The surface this binder covers is largely helical, with hydrophobic side chains set among charged ones and a short loop that offers backbone groups for hydrogen bonding. It belongs to an excisionase-family DNA-binding domain from Burkholderiales, and the binder is a nanobody. Structures and binding outcomes alike are computed predictions, with no affinity measurements behind them.

Target: MNTATDSVMTVKEVADYLRVNQRTVYRLAVDRKLPGFKVGTTWRFKRADIDRWIDAQAASSLPEPGAGIS

Starting nanobody: DVQLVESGGGVVQPGGSLRLSCVASGYISNFNYMGWYRQAPGKEREKVAHILASGTTKYADSAKGRFTISRDESKNTVYLQMNSLRPEDTAAYYCRAGDFEDLASYWGQGTLVTVSS

The predicted pose of the binder on its target:
Amino acid sequence: MNTATDSVMTVKEVADYLRVNQRTVYRLAVDRKLPGFKVGTTWRFKRADIDRWIDAQAASSLPEPGAGIS
Amino acid sequence: DVQLVESGGGVVQPGGSLRLSCVASGYISNFNYMGWYRQAPGKEREKVAHILASGTTKYADSAKGRFTISRDESKNTVYLQMNSLRPEDTAAYYCRAGDFEDLASYWGQGTLVTVSS
């Protein structure tokens, strides 16, 4: 018995979830910048992989803290 | 030239509350992702919470039940309501905003939160 986090999403569903254009989802998947897999000729995405990708965006570009914290 | 400005930090007693605010300015964008991170002295920066443009939220285990992230209607301001504060919540808190279209992200300068007994 799996929750929504185990669900498989289409390009459209990912685009709606991330609030980006479907073309962007497709482009990121083809460029291997968004975790996805093909079933035949169509792209599919695991919800858990997308959520993990969102988390990883934060870790991949941490600048040094700015000066003058107030 | 996007700028993120945090406010609302301060010194509070354990059990107290603070509300942090972060306003994004400059380049007009409806960020797909906004979030709060924190870094305690001698520790690595960690995510506290994020909110997506869809309204979906996610919290670190340490924040669940105590902190609430929200976003105003304009989508350029994000808040972190922190209740039941503990000494281990003492850290610099940083706002982050991201754009999934071009994978750009931005950080604020930080606001200090000190919870002292």

Numbering runs sequentially along each chain rather than by an antibody scheme. At the outset, the binder's CDR3 lays F100 against target L18, W53 and I54, and L103 against target L28, K33 and W53, while its E101 and R96 supply hydrogen bonds. From CDR1, N32 hydrogen-bonds to the target loop region, and binder K47 and K58 pair with target D55. The starting design serves as the first lead.

## Candidate 1: K58R and L103F

The predicted effect of K58R with L103F is reduced binding relative to the current lead. CDR2's K58 forms a salt bridge with target D55, and L103 fits among target L28, K33 and W53. The mutations preserve charge and hydrophobicity, respectively, but both add bulk. No reliable pose emerges, so the new contacts cannot be read.

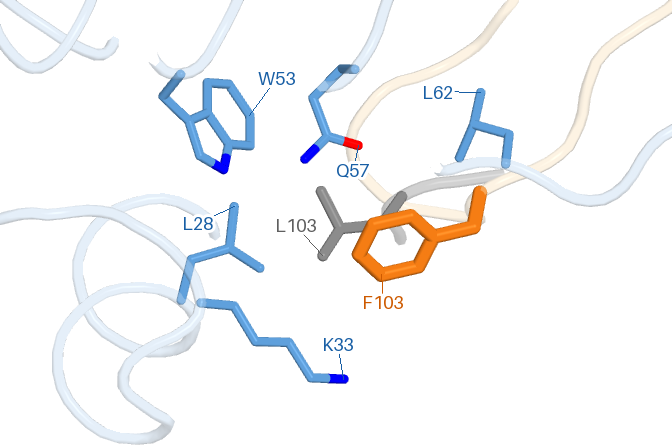
L103F beside target L28, K33 and W53, with the old side chain gray, the new one orange and target residues blue. Dashes in these pictures mark polar contacts in a single prediction; a bond that most other predictions lack is treated as absent in the text.

## Candidate 2: N32K and L103F

With N32K and L103F, the binder is predicted to bind more weakly than the current lead. N32 hydrogen-bonds to the backbone of target L18 and R19, a short reach that may not suit a long, charged lysine. Placement is again uncertain, casting suspicion on the shared phenylalanine without isolating it.

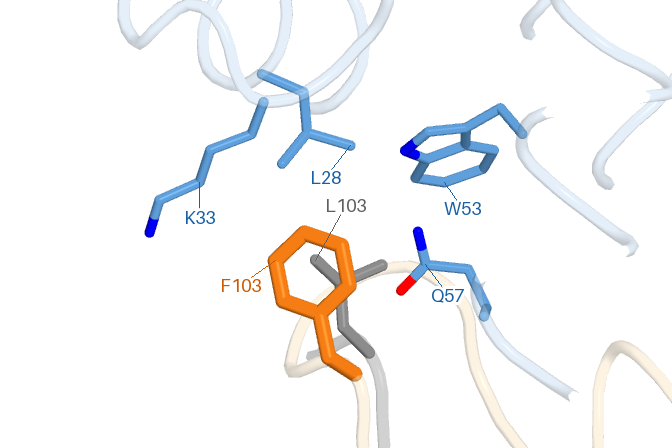
L103F with target L28, K33, W53 and Q57.

## Candidate 3: S29G and G98L

Against the current lead, S29G with G98L is computed to be better. Position 29 in CDR1 makes no lasting contact as either residue. In CDR3, leucine reaches target Q57, which glycine does not, plausibly covering the nonpolar part of that side chain. The gain comes although binder K47 loses its salt bridge to target D55 and binder R96 its packing against target A58. Both mutations are carried forward.

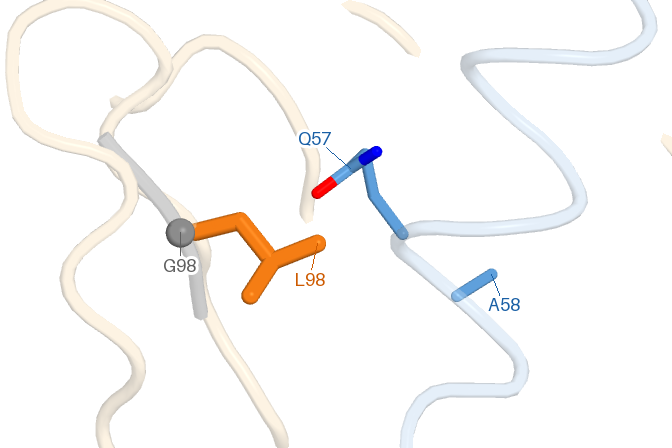
G98L near target Q57 and A58.

## Candidate 4: G29S and L98V

For G29S with L98V, predicted binding is down. The restored serine still has no stable contact, and the shorter valine no longer reaches target Q57. This suggests that length matters at binder position 98, though the reversion may contribute. The current lead stands.

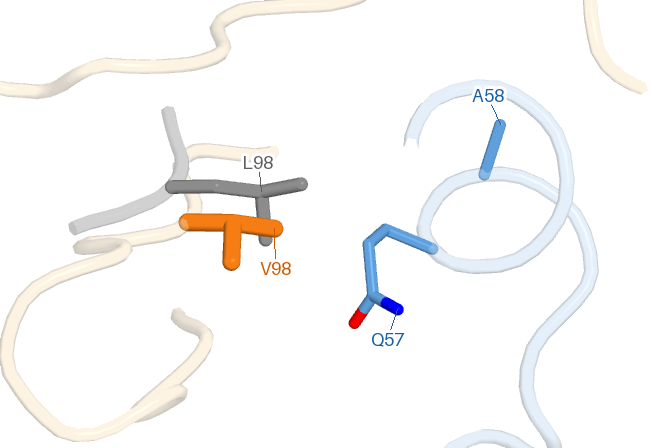
L98V near target Q57 and A58.

## Candidate 5: S54P and S105G

S54P with S105G seems to help binding in the model. In CDR2, S54 only grazes target Y17 and R19, whereas proline rests against R19. Its ring offers a nonpolar face to the arginine and may also stiffen the binder's loop. Position 105 in CDR3 has no persistent contact before or after. Elsewhere, binder Y33 gains target I54, and binder L98 gains target A58. This candidate becomes the current lead.

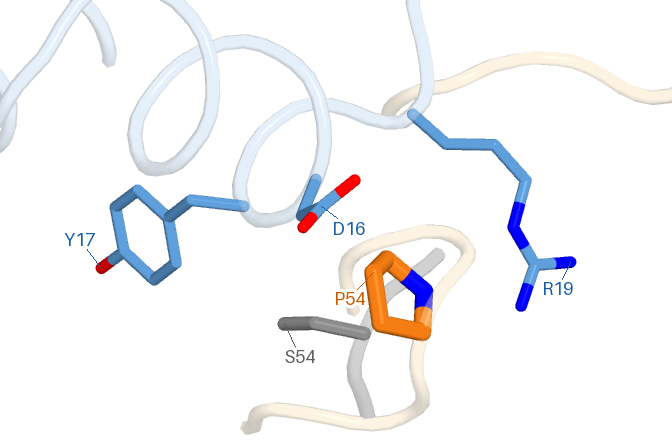
S54P alongside target D16, Y17 and R19.

## Candidate 6: Y33L and L103V

For the Y33L and L103V variant, we would expect binding far weaker than the current lead's. CDR1's Y33 spans target I54 and A58, but leucine keeps only A58. Valine withdraws from the target's L28, K33 and W53 site. The pose shifts, and binder F100 trades target I54 for Q57. New contact between binder T56 and target Y17 apparently cannot compensate for the smaller side chains.

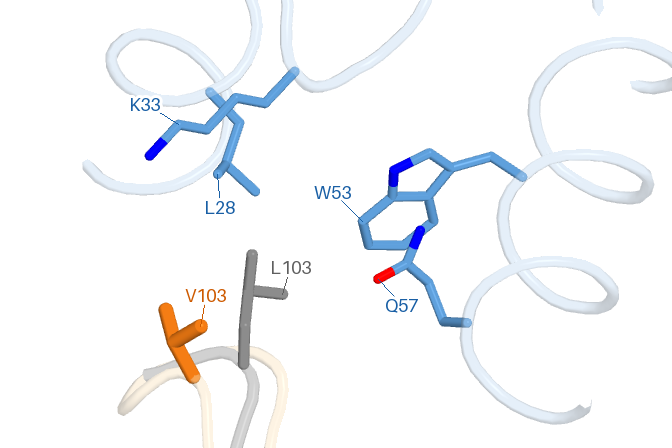
L103V with target L28, K33, W53 and Q57.

## Candidate 7: Y33H and L98F

Under Y33H and L98F, modelled target engagement is greatly reduced. Histidine, smaller and more polar than tyrosine, merely brushes target I54 and A58. Phenylalanine retains target Q57 but misses A58, so extra bulk brings no extra coverage. Binder P54 also leaves target R19, while binder W107 picks up target L62.

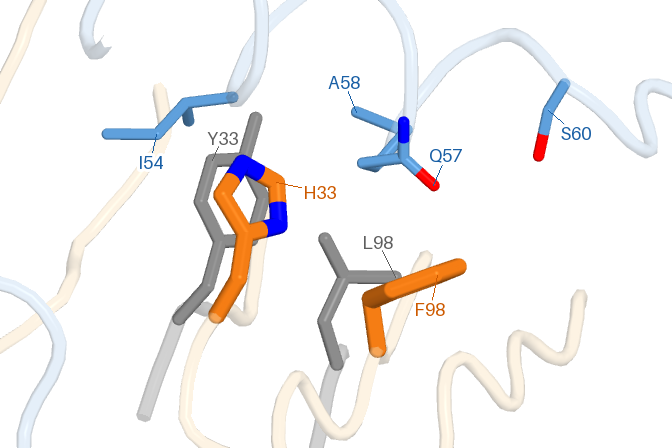
L98F and Y33H near target I54, Q57 and A58.

## Candidate 8: L98H and L103I

The binder carrying L98H and L103I is predicted to bind much more weakly than the current lead. Histidine puts a polar ring where leucine covers target Q57 and A58. Isoleucine matches leucine's size but branches nearer the backbone, which could spoil the fit beside target W53. Without a dependable pose, both explanations remain conjecture.

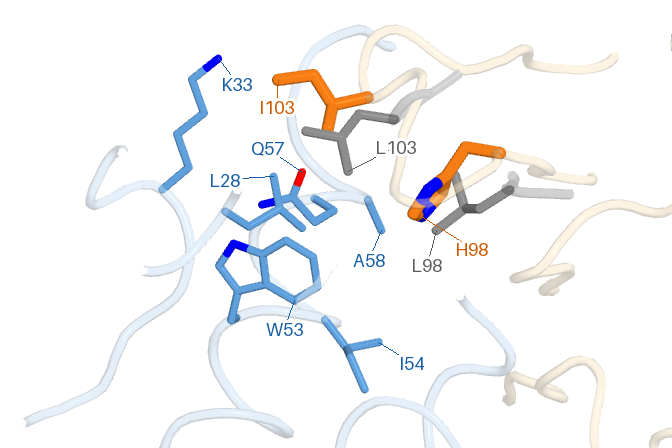
L103I and L98H with target L28, K33, W53, Q57 and A58.

## Candidate 9: N32D and L98F

N32D with L98F is computed to be far worse than the current lead. Aspartate resembles asparagine in shape but lacks its amide hydrogen donor. The bonds to the backbone of target L18 and R19 give way to glancing contact, and binder E101 loses its bond to the backbone of target N21. Phenylalanine again misses target A58, so either mutation could be costly.

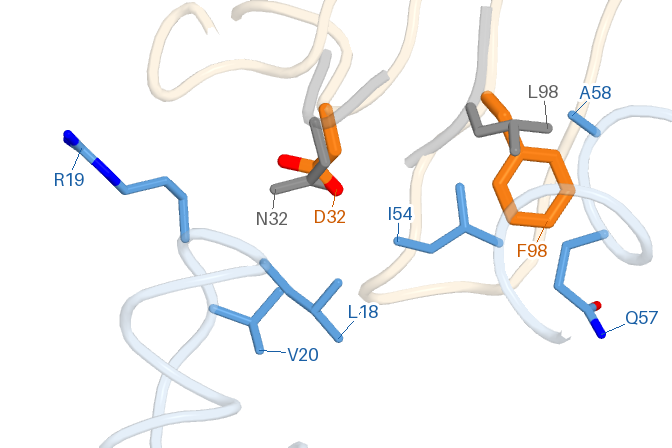
N32D and L98F with target L18, R19, V20, Q57 and A58.

## Candidate 10: Y33F and H50I

For Y33F with H50I, predicted binding is sharply down. In CDR2, isoleucine meets target A58, where histidine only skims target I54 and D55. Phenylalanine keeps A58 but loses I54. Binder F100 also loses target I54, and binder L98 loses target A58. The missing tyrosine hydroxyl may matter, or the isoleucine may displace its neighbours.

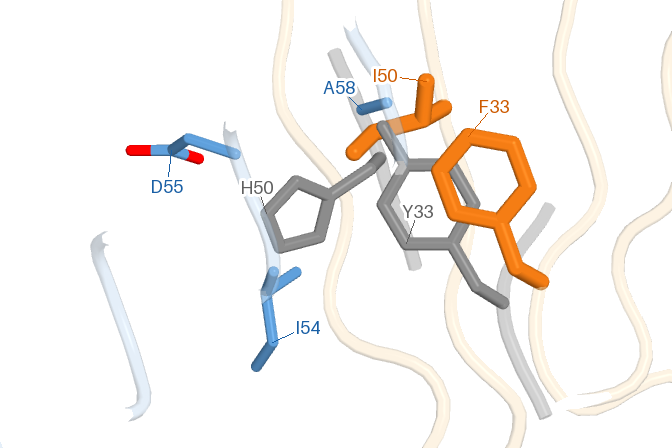
Y33F and H50I near target I54, D55 and A58.

## Candidate 11: L98S and L103F

L98S with L103F seems to hurt modelled binding badly. Serine removes most of the hydrocarbon that covers target Q57 and A58, while phenylalanine may crowd the site beside target W53. As with the earlier L103F candidates, the model cannot settle on a placement.

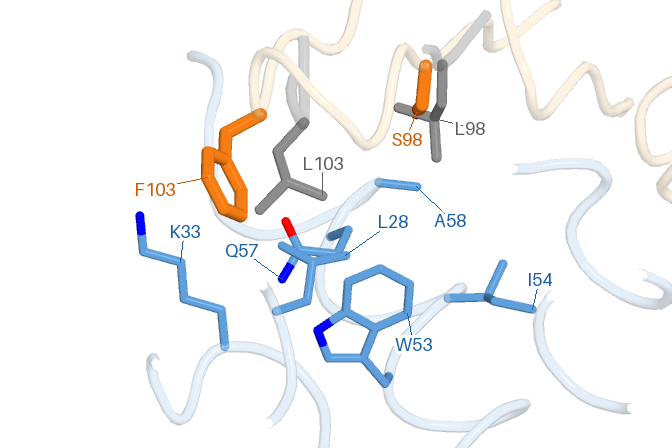
L103F and L98S with target L28, K33, W53, Q57 and A58.

## Candidate 12: L52I and A53D

For the L52I and A53D variant, we would expect binding on par with the current lead's. The pose shifts, and CDR2 position 52 exchanges target Y17 and I54 for R19. Aspartate touches target R19 as alanine does, without the salt bridge their charges might suggest. Binder T56 gains target Y17, but binder P54 loses target R19, and binder N32 loses its bond to target L18. The changes may roughly cancel, and neither mutation is kept.

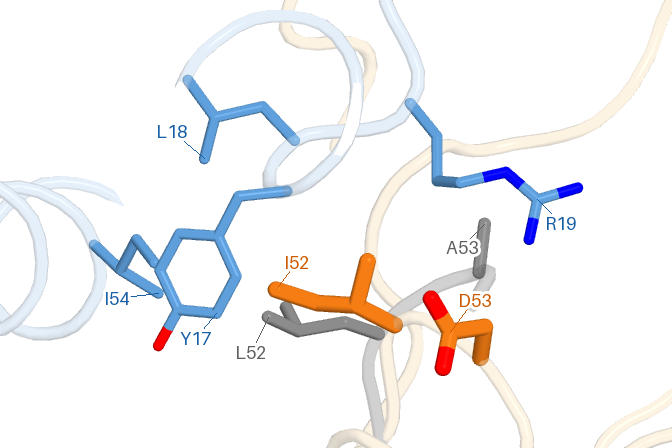
L52I and A53D with target Y17, L18, R19 and I54.

## Candidate 13: N30T and T57I

The predicted effect of N30T with T57I is improved binding. Neither position 30 in CDR1 nor position 57 in CDR2 holds a consistent target contact, before or after. The neighbouring binder T56 does settle against target Y17, hinting at an indirect effect on loop shape, but the contacts explain little more. Both mutations join the current lead.

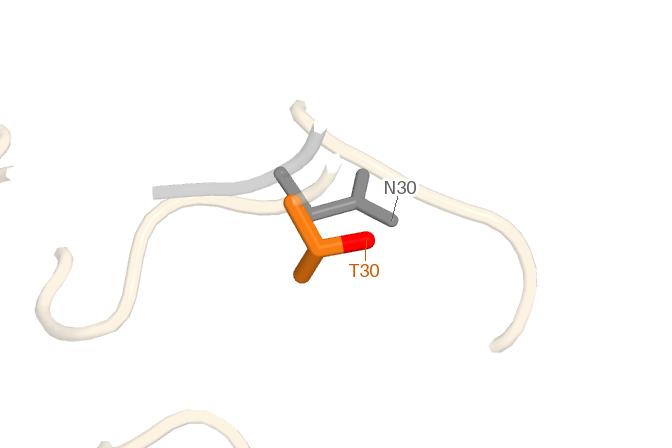
N30T, with no target residue near enough to be drawn.

## Candidate 14: R96N and L103P

With R96N and L103P, the binder is predicted to bind far more weakly than the current lead. Arginine hydrogen-bonds to the backbone of target Q57 and A58, whereas the shorter asparagine scarcely reaches A58. Proline keeps only target W53 and may distort CDR3. In the shifted pose, binder L52, P54 and E101 lose their holds on target I54, R19 and N21, respectively.

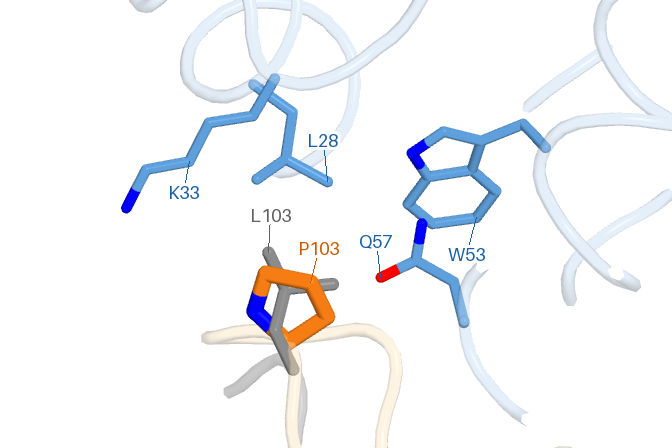
L103P with target L28, K33, W53 and Q57.

## Candidate 15: R96P and L103P

R96P with L103P is computed to be much worse than the current lead. P96 cannot donate hydrogen bonds and instead lies against target L62, while P103 has no lasting contact. The binder moves, its K58 switches from target D55 to D51, and its E101 loses the bonds to target N21 and R27. The paired prolines probably reshape CDR3.

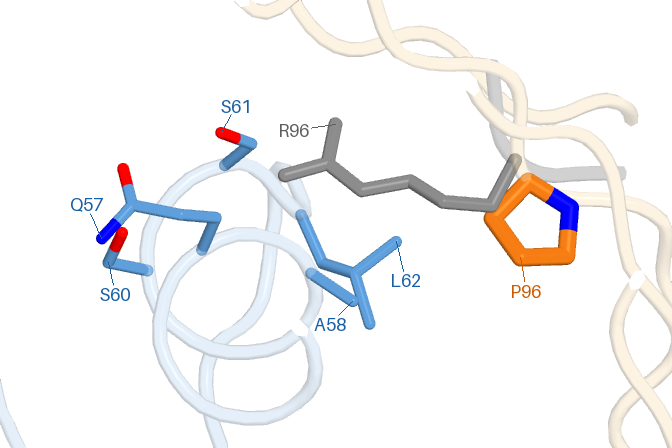
R96P near target Q57, A58, S61 and L62.

## Candidate 16: Y33N and L103D

For Y33N with L103D, predicted binding is steeply down. Asparagine removes the ring that covers target I54 and A58. Aspartate brings a charge beside target L28 and W53, and nearby K33 may be unable to offset the cost of burying it. No trustworthy pose is available to check this.

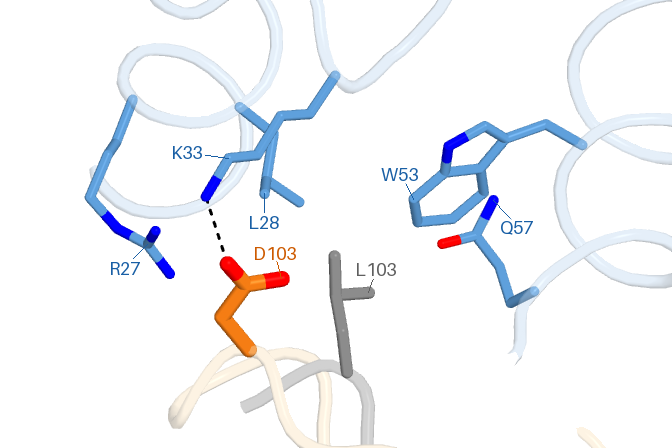
L103D with target R27, L28, K33, W53 and Q57.

## The final design

The best design overall is candidate 13, which carries S29G, N30T, S54P, T57I, G98L and S105G. It is predicted to bind far better than the starting nanobody, with moderate confidence in its interface.

Final nanobody: DVQLVESGGGVVQPGGSLRLSCVASGYIGTFNYMGWYRQAPGKEREKVAHILAPGTIKYADSAKGRFTISRDESKNTVYLQMNSLRPEDTAAYYCRALDFEDLAGYWGQGTLVTVSS

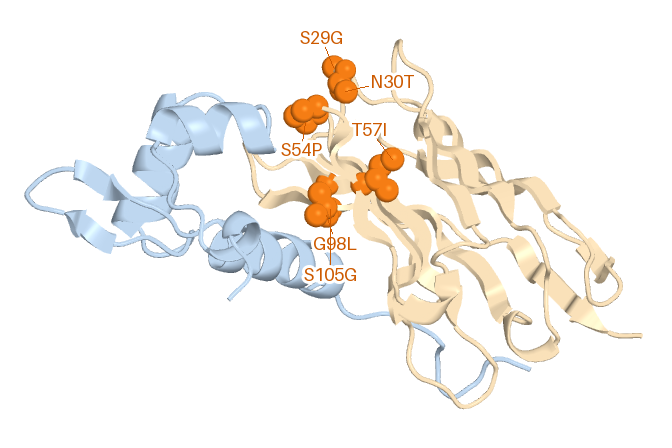
The final complex, with the target pale blue, the binder pale orange and side chains that differ from the start as orange spheres.

## What the target favors

The predictions favor close-fitting hydrophobic cover of the target's helices: binder L103 against target L28, K33 and W53, binder L98 over target Q57 and A58, and binder Y33 across target I54 and A58. Every candidate replacing one of these residues fares worse, even with a conservative substitution, although mutations always come in pairs and individual blame is uncertain.

Around this core, the models favor a neutral amide at binder position 32 and a long hydrogen-bond donor at 96, both addressing target backbone. Binder F100 and E101, along with the K47 and K58 salt bridges to target D55, also carry the final interface, but only K58 is ever varied. CDR2 appears more adaptable, with proline at 54 suiting target R19 and some latitude at 52 and 53.

The predictions argue against changing size or branching at binder positions 98 and 103, placing polar residues there or at 33, putting a charge at 32, and introducing proline at 96 or 103.